# Reading a Binding Surface One Substitution at a Time: A Minibinder Against a Peptidase M23 Domain

## The starting design and how it sits

The target is a Peptidase M23 domain-containing protein from Actinomycetota, possibly one domain of it. The binder is a minibinder of 91 residues. All structures and binding outcomes here are computed from predicted interfaces; nothing has been measured.

Target sequence: MPTFLILASLILIPPIPGATQVKDFDLPVSTYAAGHRGVDYLSTFGTPVLAAADGVITHAGVIANRWTITVTHNNLRTTYEPVKPVINFGDFVRQGQIIGYLQQNGSHCFPESCLHFGLKEGKTYLNPIINSFRTYPRLLPLFS

Starting design: DDIEITEDMSEEEVIRTLRRAANAAAENGLDNYDDLAPISDLAKAAAKVIRRKGYSAEKIIRRLKAANKKESVAYDIAIERLEKLLGVRVQ

Co-folded model of the target and the binder:
């Protein structure tokens, strides 16, 4: 079957629309140095959290006493913490779909509820604000 | 950066390496999964060495729990990962 190469786009929407960013991306100079491998948004307990893009849930569970969700988008992954999931591992989700509800326990700004939002490509953490629009080549069959 | 588990480490070197990474992360305020993912990766590497060399999973985890006096998230991630991968639960 012949294939066709196209340029496709990935766009990340804010996981909590309108929320104030209260902690910036600040990649540490070494693995365990001070820094921040994502951004934090200030909100309230129970706020719906949205998938930033279409993808598949590749993690939804508790890690070190806090709820963490990971969505895989081709070669990229987004992370949402602390978010109690309403989806399961393996579920397909659409951009803007509610994937869970923001928790107070595990928040960086306790007793307030802050969402940590991360973006990763392979082993590399990326600023999700700067990298909210990406293009990539995609192979499509001509006769599908 | 220089904190890695290698195939030839002794049991004590594995313990010290895990403690060094967890202490550094805790001292620098790293307390979420993305910032602590390197601890989880280090624990995965340690689990492979522990299994291959036949080291005591219980002893290693007990040593890490004893070192975790401030109840650091970094230590919790390392311990939970080891317990899961090695099929043990240490009280």
């Amino acid at each position: 079957m012949p294939t066709f190469l196209i340029l496709a786009s990935l766009i990340l929407i804010p996981p909590i629309p309108g929320a104030t960013q209260v902690k910036d991306f600040d990649l540490p100079v070494s693995t365990y140095a001070a820094g921040h491998r994502g951004v934090d948004y200030l909100s309230t307990f129970g706020t719906p959290v949205l998938a930033a893009a279409d993808g598949v849930i590749t993690h939804a569970g508790v890690i070190a006493n806090r709820w963490t969700i990971t969505v895989t988008h081709n070669n990229l992954r987004t992370t949402y913490e602390p978010v109690k999931p309403v989806i399961n591992f393996g579920d397909f989700v659409r951009q803007g779909q509610i994937i869970g509800y923001l928790q107070q326990n595990g928040s960086h700004c306790f007793p307030e509820s802050c969402l940590h939002f991360g973006l990763k490509e392979g082993k590399t953490y990326l600023n999700p604000i700067i990298n909210s629009f990406r293009t990539y080549p995609r192979l499509l069959p001509l006769f599908s | 950066d220089d904190i890695e588990i290698t195939e030839d480490m002794s049991e004590e070197e594995v313990i010290r390496t895990l403690r060094r990474a967890a202490n550094a992360a805790a001292e620098n305020g790293l307390d979420n999964y993305d910032d602590l993912a390197p601890i989880s990766d280090l624990a995965k590497a340690a689990a492979k060495v522990i299994r291959r060399k036949g080291y005591s999973a219980e002893k290693i985890i007990r040593r890490l729990k004893a070192a975790n006096k401030k109840e650091s998230v970094a230590y919790d991630i390392a311990i939970e990962r080891l317990e899961k991968l090695l099929g043990v639960r240490v009280q």

In the predicted complex, the binder covers a target loop running from S30 to R37 and the neighbouring strands. Much of the contact centres on the target's Y32, which meets the binder's I3, A21, L30, P38 and I39. The binder's N28 also reaches this loop, with a side-chain hydrogen bond to the backbone of Y32 and packing against A33 and A34.

Helix 2 of the binder supplies the polar centre. Its D34 hydrogen-bonds to the target's T79 and H116, and its D35 forms a salt bridge with R37. Beside them, Y33 lies against I63 and T68. At the far edge, helix 4 places I77 on I63 and A64, and E80 hydrogen-bonds to the backbone of A64.

Each step below changes the working design, which is replaced only when a substitution is predicted to bind better.

## Step 1: D35Y

What happens when the aspartate at position 35, in helix 2, becomes a tyrosine?

Result: D35Y is predicted to be strongly deleterious, and the working design stays as it is. D35 packs on the target's H36 and R37, bonds to R37 through both backbone and side chain, and pairs with its charge. With Y35 the model gives no reliable placement, so new contacts cannot be read. A likely reason is that tyrosine has no negative charge to offer R37.

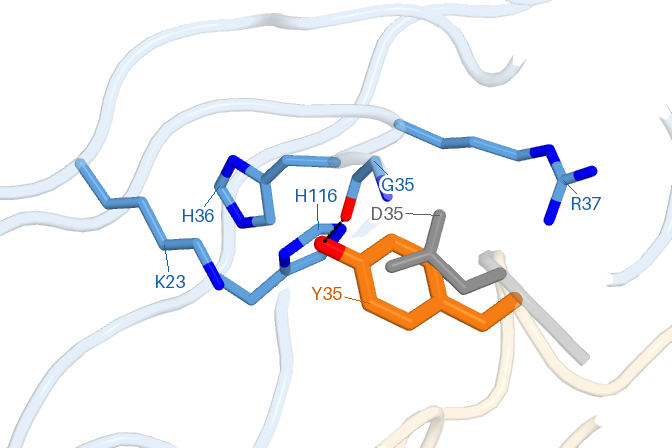
Close-up of D35Y, with the old side chain in gray, the new one in orange and the target's residues, including H36 and R37, in blue. Only one of the repeated predictions is pictured each time, with dashes for its possible hydrogen bonds; a bond that most other predictions lack is treated as absent in the text.

## Step 2: I3M/D35L

How does the design respond to methionine at position 3, in the N-terminal loop, together with leucine at position 35?

Result: the pair is predicted to bind much worse, so it is not kept. I3 packs on the target's Y32, while D35 holds R37 by charge and hydrogen bonds. Neither new residue can be placed with confidence. Leucine cannot form a salt bridge, which may contribute, but the two substitutions came together and their effects cannot be separated.

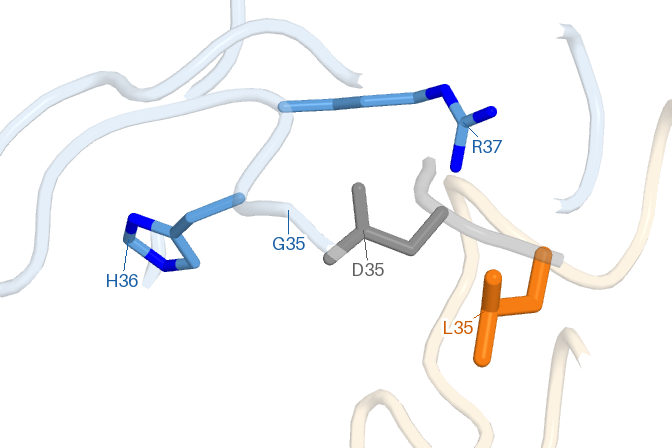
Close-up of D35L beside the target's G35, H36 and R37.

## Step 3: D31R/D34L

Can the binder exchange two acids, D31 in the loop before helix 2 and D34 within that helix, for arginine and leucine?

Result: predicted binding is reduced, and the working design is unchanged. R31 keeps the backbone hydrogen bond to the target's R66 but loses D31's bond to H108. L34 packs on H116 and G118, without D34's hydrogen bonds to T79, H116 and Y125. The salt bridge between the binder's D35 and the target's R37 also disappears. Lost polar contact is a plausible cause, though the share of each substitution is unknown.

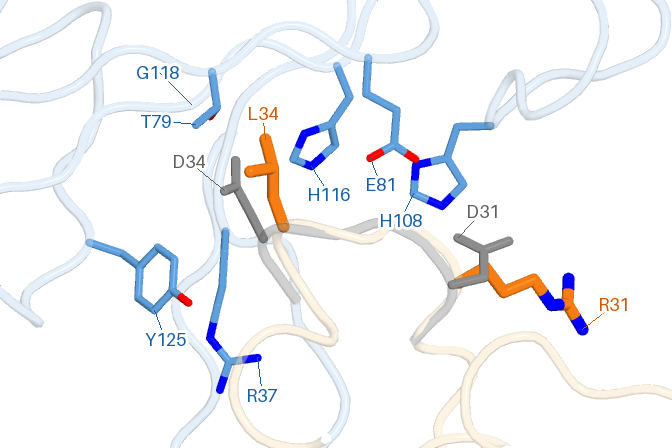
Close-up of D34L and D31R, with target residues including T79, H108, H116 and Y125.

## Step 4: N28D/E80D

What if N28, near the end of helix 1, and E80, in helix 4, both become aspartate?

Result: this double substitution is predicted to be strongly deleterious, and it is dropped. Both original side chains hydrogen-bond to target backbone, N28 at Y32 and E80 at A64. Neither aspartate has a dependable modelled position. The change adds a charge at 28 and shortens the acid at 80; either could matter, and this step cannot say which does.

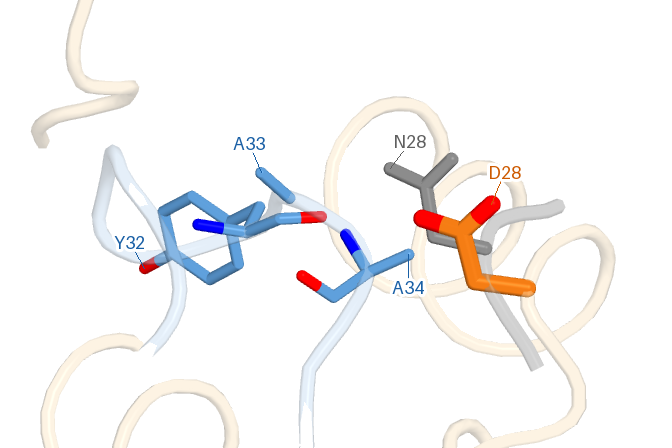
Close-up of N28D near the target's Y32, A33 and A34.

## Step 5: N23D

Does it matter whether position 23, in helix 1, carries asparagine or aspartate?

Result: predicted binding is essentially unchanged, and the working design is retained. Neither residue makes a steady contact with the target, which fits a neutral outcome. The salt bridge between D35 and the target's R37 is absent from this model, yet no penalty appears, so that one contact is a poor guide to the outcome by itself.

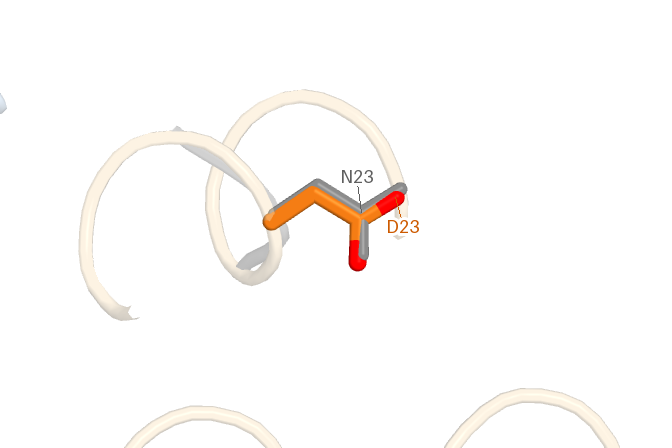
Close-up of N23D, where no target residue is close enough to be drawn.

## Step 6: P38L

How does leucine compare with proline at position 38, in helix 2?

Result: P38L is predicted to bind far worse, and proline stays. P38 packs on the target's T31 and Y32. The model gives no trustworthy arrangement for L38, so its contacts are unknown. Leucine's larger side chain may fit poorly against this loop.

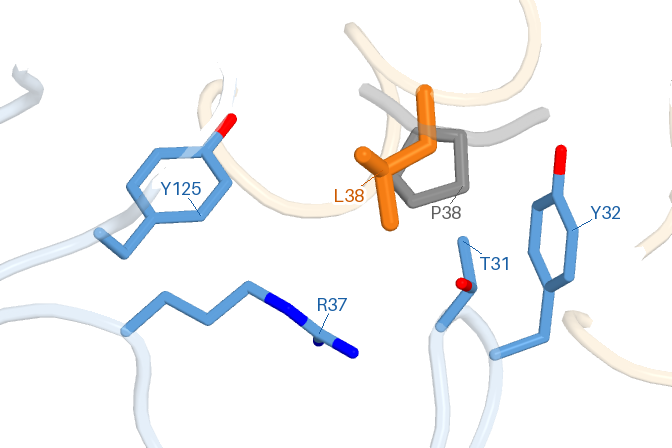
Close-up of P38L with the target's T31, Y32, R37 and Y125.

## Step 7: N28P

What does proline do at position 28, where helix 1 meets the target's loop?

Result: predicted binding is weaker, and N28 remains in the working design. The asparagine's side-chain hydrogen bond to the backbone of Y32 is gone, as is its packing on A33; P28 still packs on A34. The binder's A24 gains contact with Y32, which evidently does not compensate. Proline's side chain cannot hydrogen-bond, a probable part of the loss.

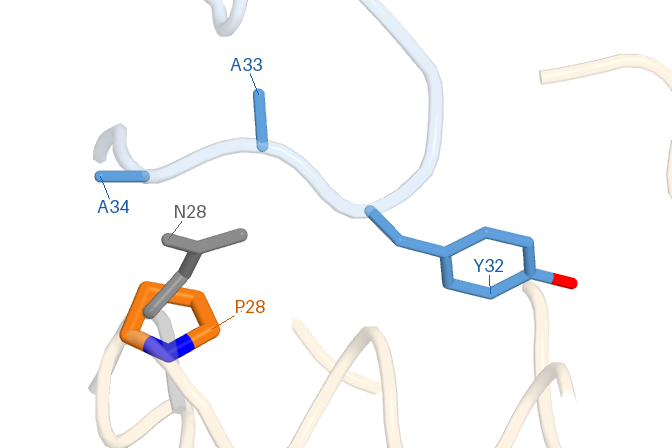
Close-up of N28P with the target's Y32, A33 and A34.

## Step 8: D31T/E80W

What is the effect of threonine at loop position 31 combined with tryptophan at position 80, in helix 4?

Result: the pair is predicted to be beneficial and becomes the working design. T31 keeps the backbone hydrogen bond to the target's R66 but not the bond to H108. W80 gives up E80's hydrogen bond to the backbone of A64 and instead packs on I63 and A64. A large aromatic side chain plausibly suits this nonpolar patch, although this step alone does not show which substitution brings the gain.

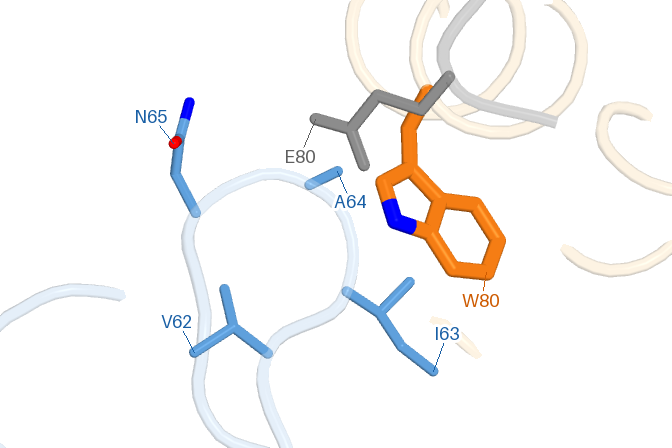
Close-up of E80W with the target's V62, I63, A64 and N65.

## Step 9: W80I

With tryptophan now at position 80, would isoleucine serve as well?

Result: W80I is predicted to bind worse, so W80 stays. Tryptophan packs on both I63 and A64 of the target, whereas I80 packs only on A64. Both side chains are nonpolar, so the smaller size of isoleucine is the likelier explanation. Because position 80 changes alone, this result does isolate a preference for tryptophan over isoleucine.

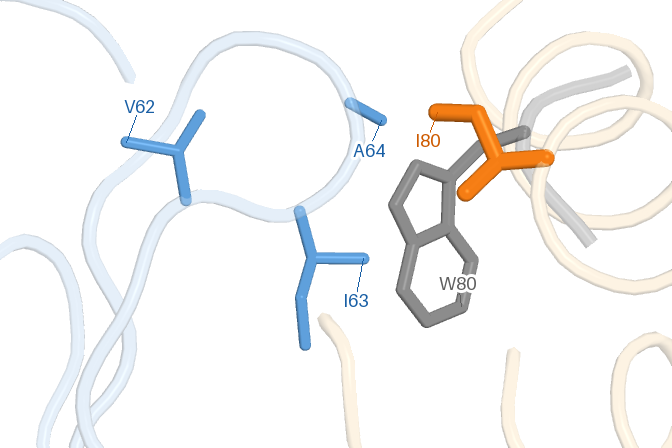
Close-up of W80I with the target's V62, I63 and A64.

## Step 10: N28S/N32S

Can serine replace asparagine at both position 28, in helix 1, and position 32, in the loop before helix 2?

Result: predicted binding is reduced, and both asparagines are kept. The contacts at these positions do not explain it: S28 retains the hydrogen bond to the backbone of Y32 and the packing on A33 and A34, while S32 packs on H108 as well as H116. Elsewhere, W80 loses A64 and D35 loses its salt bridge with R37, while A37 and P38 gain packing on Y125 and R37. The cause stays open, as does the share of each serine.

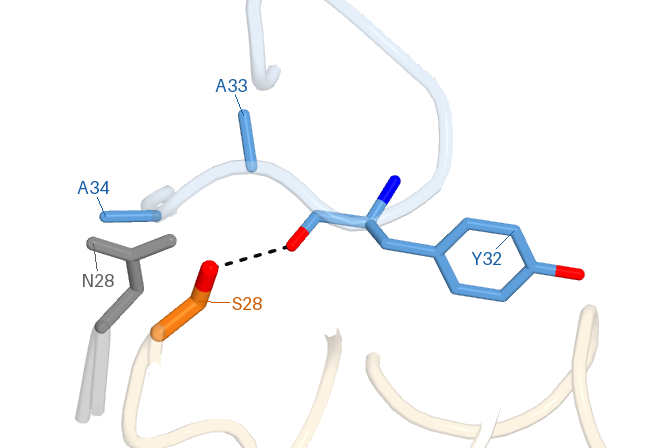
Close-up of N28S with the target's Y32, A33 and A34.

## Step 11: D35W

How does tryptophan, the largest aromatic residue, behave at position 35 in helix 2?

Result: D35W is predicted to be strongly deleterious, and the aspartate remains. D35 still packs on the target's H36 and R37, with hydrogen bonds and a salt bridge to R37. No dependable pose emerges for W35. As with tyrosine, the lost negative charge is a reasonable suspect.

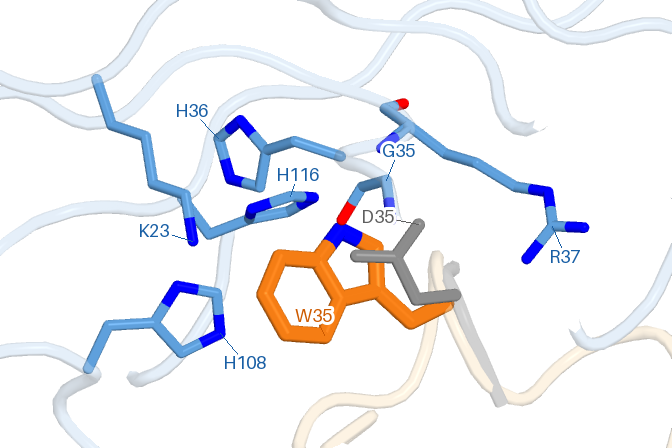
Close-up of D35W with target residues including G35, H36, R37 and H116.

## Step 12: I39L

Does the shape of a nonpolar side chain matter at position 39, in helix 2?

Result: I39L is predicted to be beneficial and joins the working design. The contacts give little explanation. I39 packs on the target's Y32, while L39 only grazes it. The one gain listed is next door, where the backbone of P38 now hydrogen-bonds to Y32. The two side chains are equal in size and differ only in branching, so the reason is uncertain.

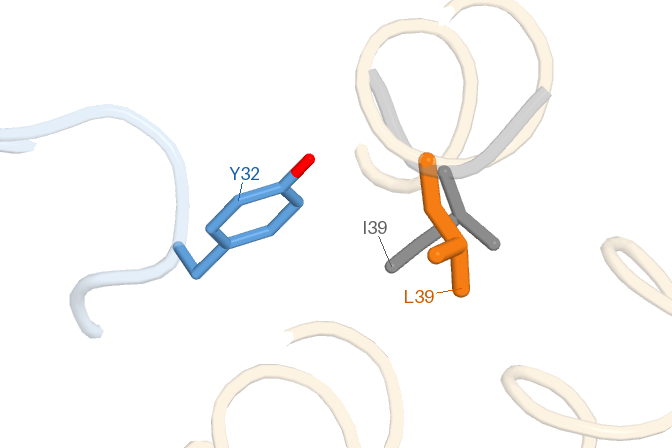
Close-up of I39L beside the target's Y32.

## Step 13: D34R

What if the charge at position 34, in the middle of the helix 2 contact, is reversed?

Result: D34R is predicted to bind far worse, and the working design stands. D34 hydrogen-bonds to the target's T79 and H116, packs on both and on Y125, and adds a backbone hydrogen bond to Y125. R34 cannot be placed reliably. Arginine is much larger and oppositely charged, so it is unlikely to replace what the aspartate does here.

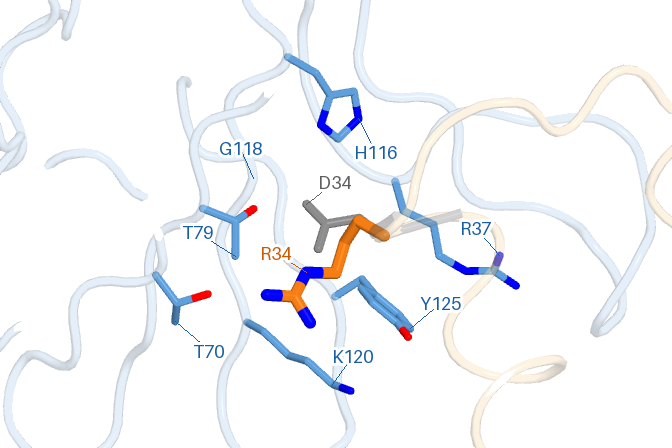
Close-up of D34R with target residues including T79, H116, K120 and Y125.

## Step 14: D35Y

Does tyrosine at position 35 fare differently now that the working design carries T31, L39 and W80?

Result: predicted binding is again much weaker, and D35 is kept. The aspartate's contacts with H36 and R37 are the same as in the starting design, and Y35 again lacks a credible pose. The changed surroundings do not rescue the substitution, which is consistent with a need for negative charge beside R37.

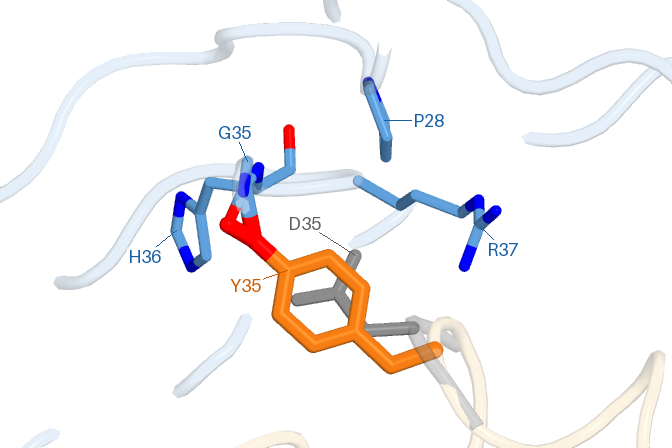
Close-up of D35Y with the target's P28, G35, H36 and R37.

## Step 15: Y33R/L42Q

What follows when two residues of helix 2 become polar, Y33 as arginine and L42 as glutamine?

Result: the pair is predicted to be strongly deleterious and is set aside. On paper R33 looks well connected: it packs on I63 and T68, gains hydrogen bonds to T68 and T70, and keeps the backbone bond to E81. Q42, like L42, merely brushes Y32. P38 loses its backbone hydrogen bond to Y32, while A24 gains packing there. These contacts do not account for so large a drop, nor can it be assigned to either substitution.

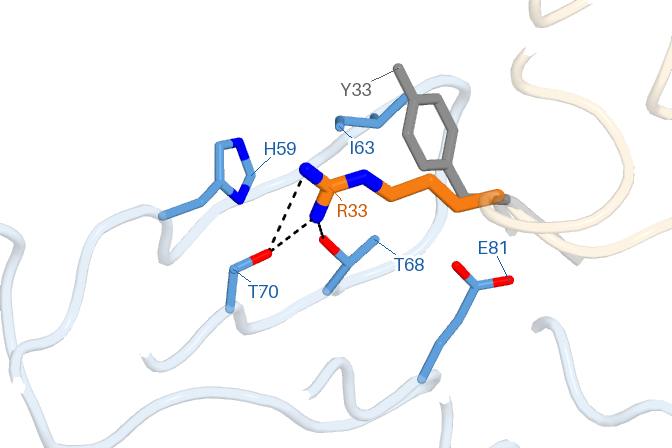
Close-up of Y33R with the target's H59, I63, T68, T70 and E81.

## Step 16: D34T/P38W

How does helix 2 tolerate threonine at position 34 together with tryptophan at position 38?

Result: predicted binding falls sharply, and neither substitution is carried forward. D34 anchors to T79, H116 and Y125, while P38 packs on T31 and Y32 and hydrogen-bonds to Y32 through its backbone. The model is unsure of both replacements. Threonine lacks the aspartate's charge and tryptophan is far bulkier than proline, but the two effects are not separated.

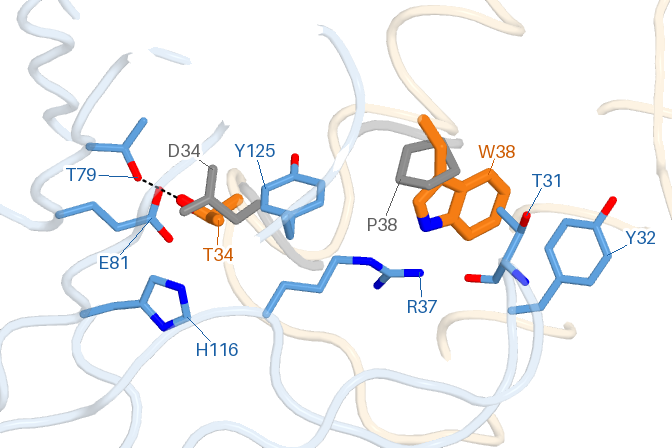
Close-up of D34T and P38W with target residues including Y32, T79, H116 and Y125.

## Step 17: A25E

Is there room for glutamate at position 25, an alanine site in helix 1?

Result: A25E is predicted to be strongly deleterious, and the alanine stays. A25 lies only lightly against the target's Y32; E25 packs on it. Meanwhile N28 loses A33, L30 loses Y32 and D35 loses its salt bridge with R37, against a single gain, P38 on R37. The larger side chain probably disturbs its neighbours more than its own contact repays.

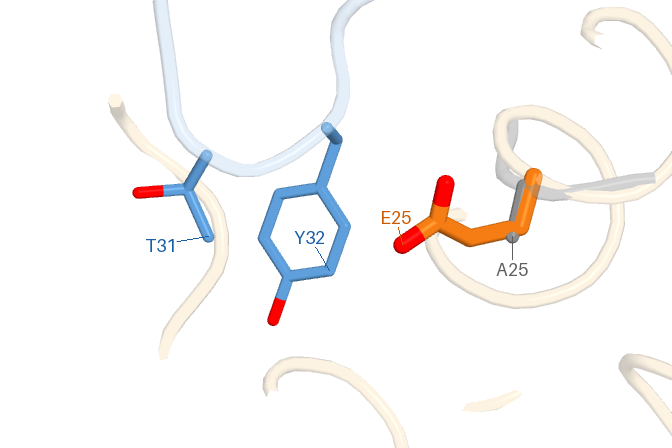
Close-up of A25E with the target's T31 and Y32.

## Step 18: A37E

What does glutamate do at position 37, another alanine site, this time in helix 2?

Result: A37E is predicted to bind better and enters the working design. A37 hardly meets the target's Y125, but E37 forms salt bridges with R77 and K120 and a hydrogen bond to Y125. Nearby, T31 gains a hydrogen bond to H108, N32 packs on H108 and Y33 on T68, while W80 loses A64. Negative charge facing two positive target residues is the natural explanation.

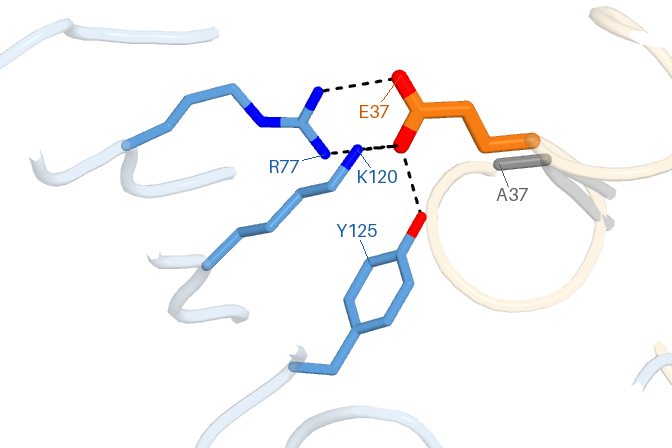
Close-up of A37E with the target's R77, K120 and Y125.

## The best design

The overall best is the working design after step 18, carrying D31T, A37E, I39L and E80W. Its binding is predicted to be far better than that of the starting design, with a confidently modelled interface.

Final design: DDIEITEDMSEEEVIRTLRRAANAAAENGLTNYDDLEPLSDLAKAAAKVIRRKGYSAEKIIRRLKAANKKESVAYDIAIWRLEKLLGVRVQ

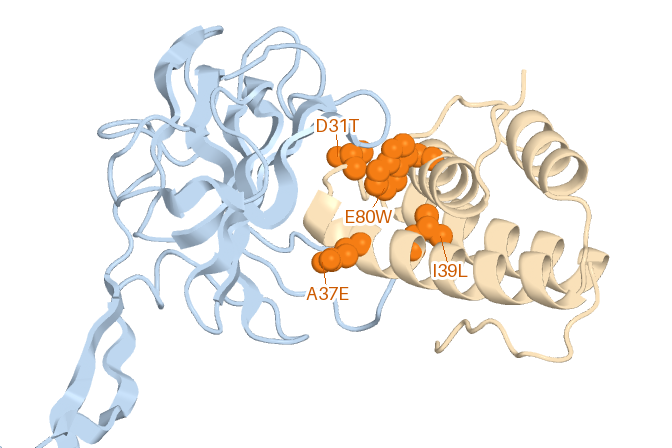
The whole final complex, with the target in pale blue, the binder in pale orange and the side chains that differ from the start as orange spheres.

## What this target wants from a binder

The predictions favor a row of acids on helix 2 facing a polar, largely basic patch of the target. Position 35 wants aspartate beside R37: tyrosine and tryptophan each fail alone, and leucine fails in a pair. Position 34 also favors aspartate, near T79, H116 and Y125; arginine fails alone, while leucine and threonine were tried only in pairs. Glutamate at 37 adds salt bridges to R77 and K120.

Around the target's Y32, the predictions favor close-fitting residues. Proline suits position 38, where leucine is much worse, and a small alanine suits 25, where glutamate is. Leucine is preferred over isoleucine at 39, for reasons the contacts leave unclear. Asparagine at 28 is better than proline; aspartate and serine there came only in losing pairs.

Against I63 and A64, a broad nonpolar side chain is favored at position 80. Tryptophan clearly beats isoleucine there, though its gain over glutamate arrived together with D31T. Tyrosine at 33 also serves this region, but its replacement by arginine was tested only alongside L42Q.

What to avoid, then, is removing or reversing the acids at 34 and 35, or forcing bulk into the tight contacts around Y32. Position 23, away from the target, tolerates asparagine or aspartate equally. A longer contact list is not a promise of better predicted binding, as steps 10 and 15 show.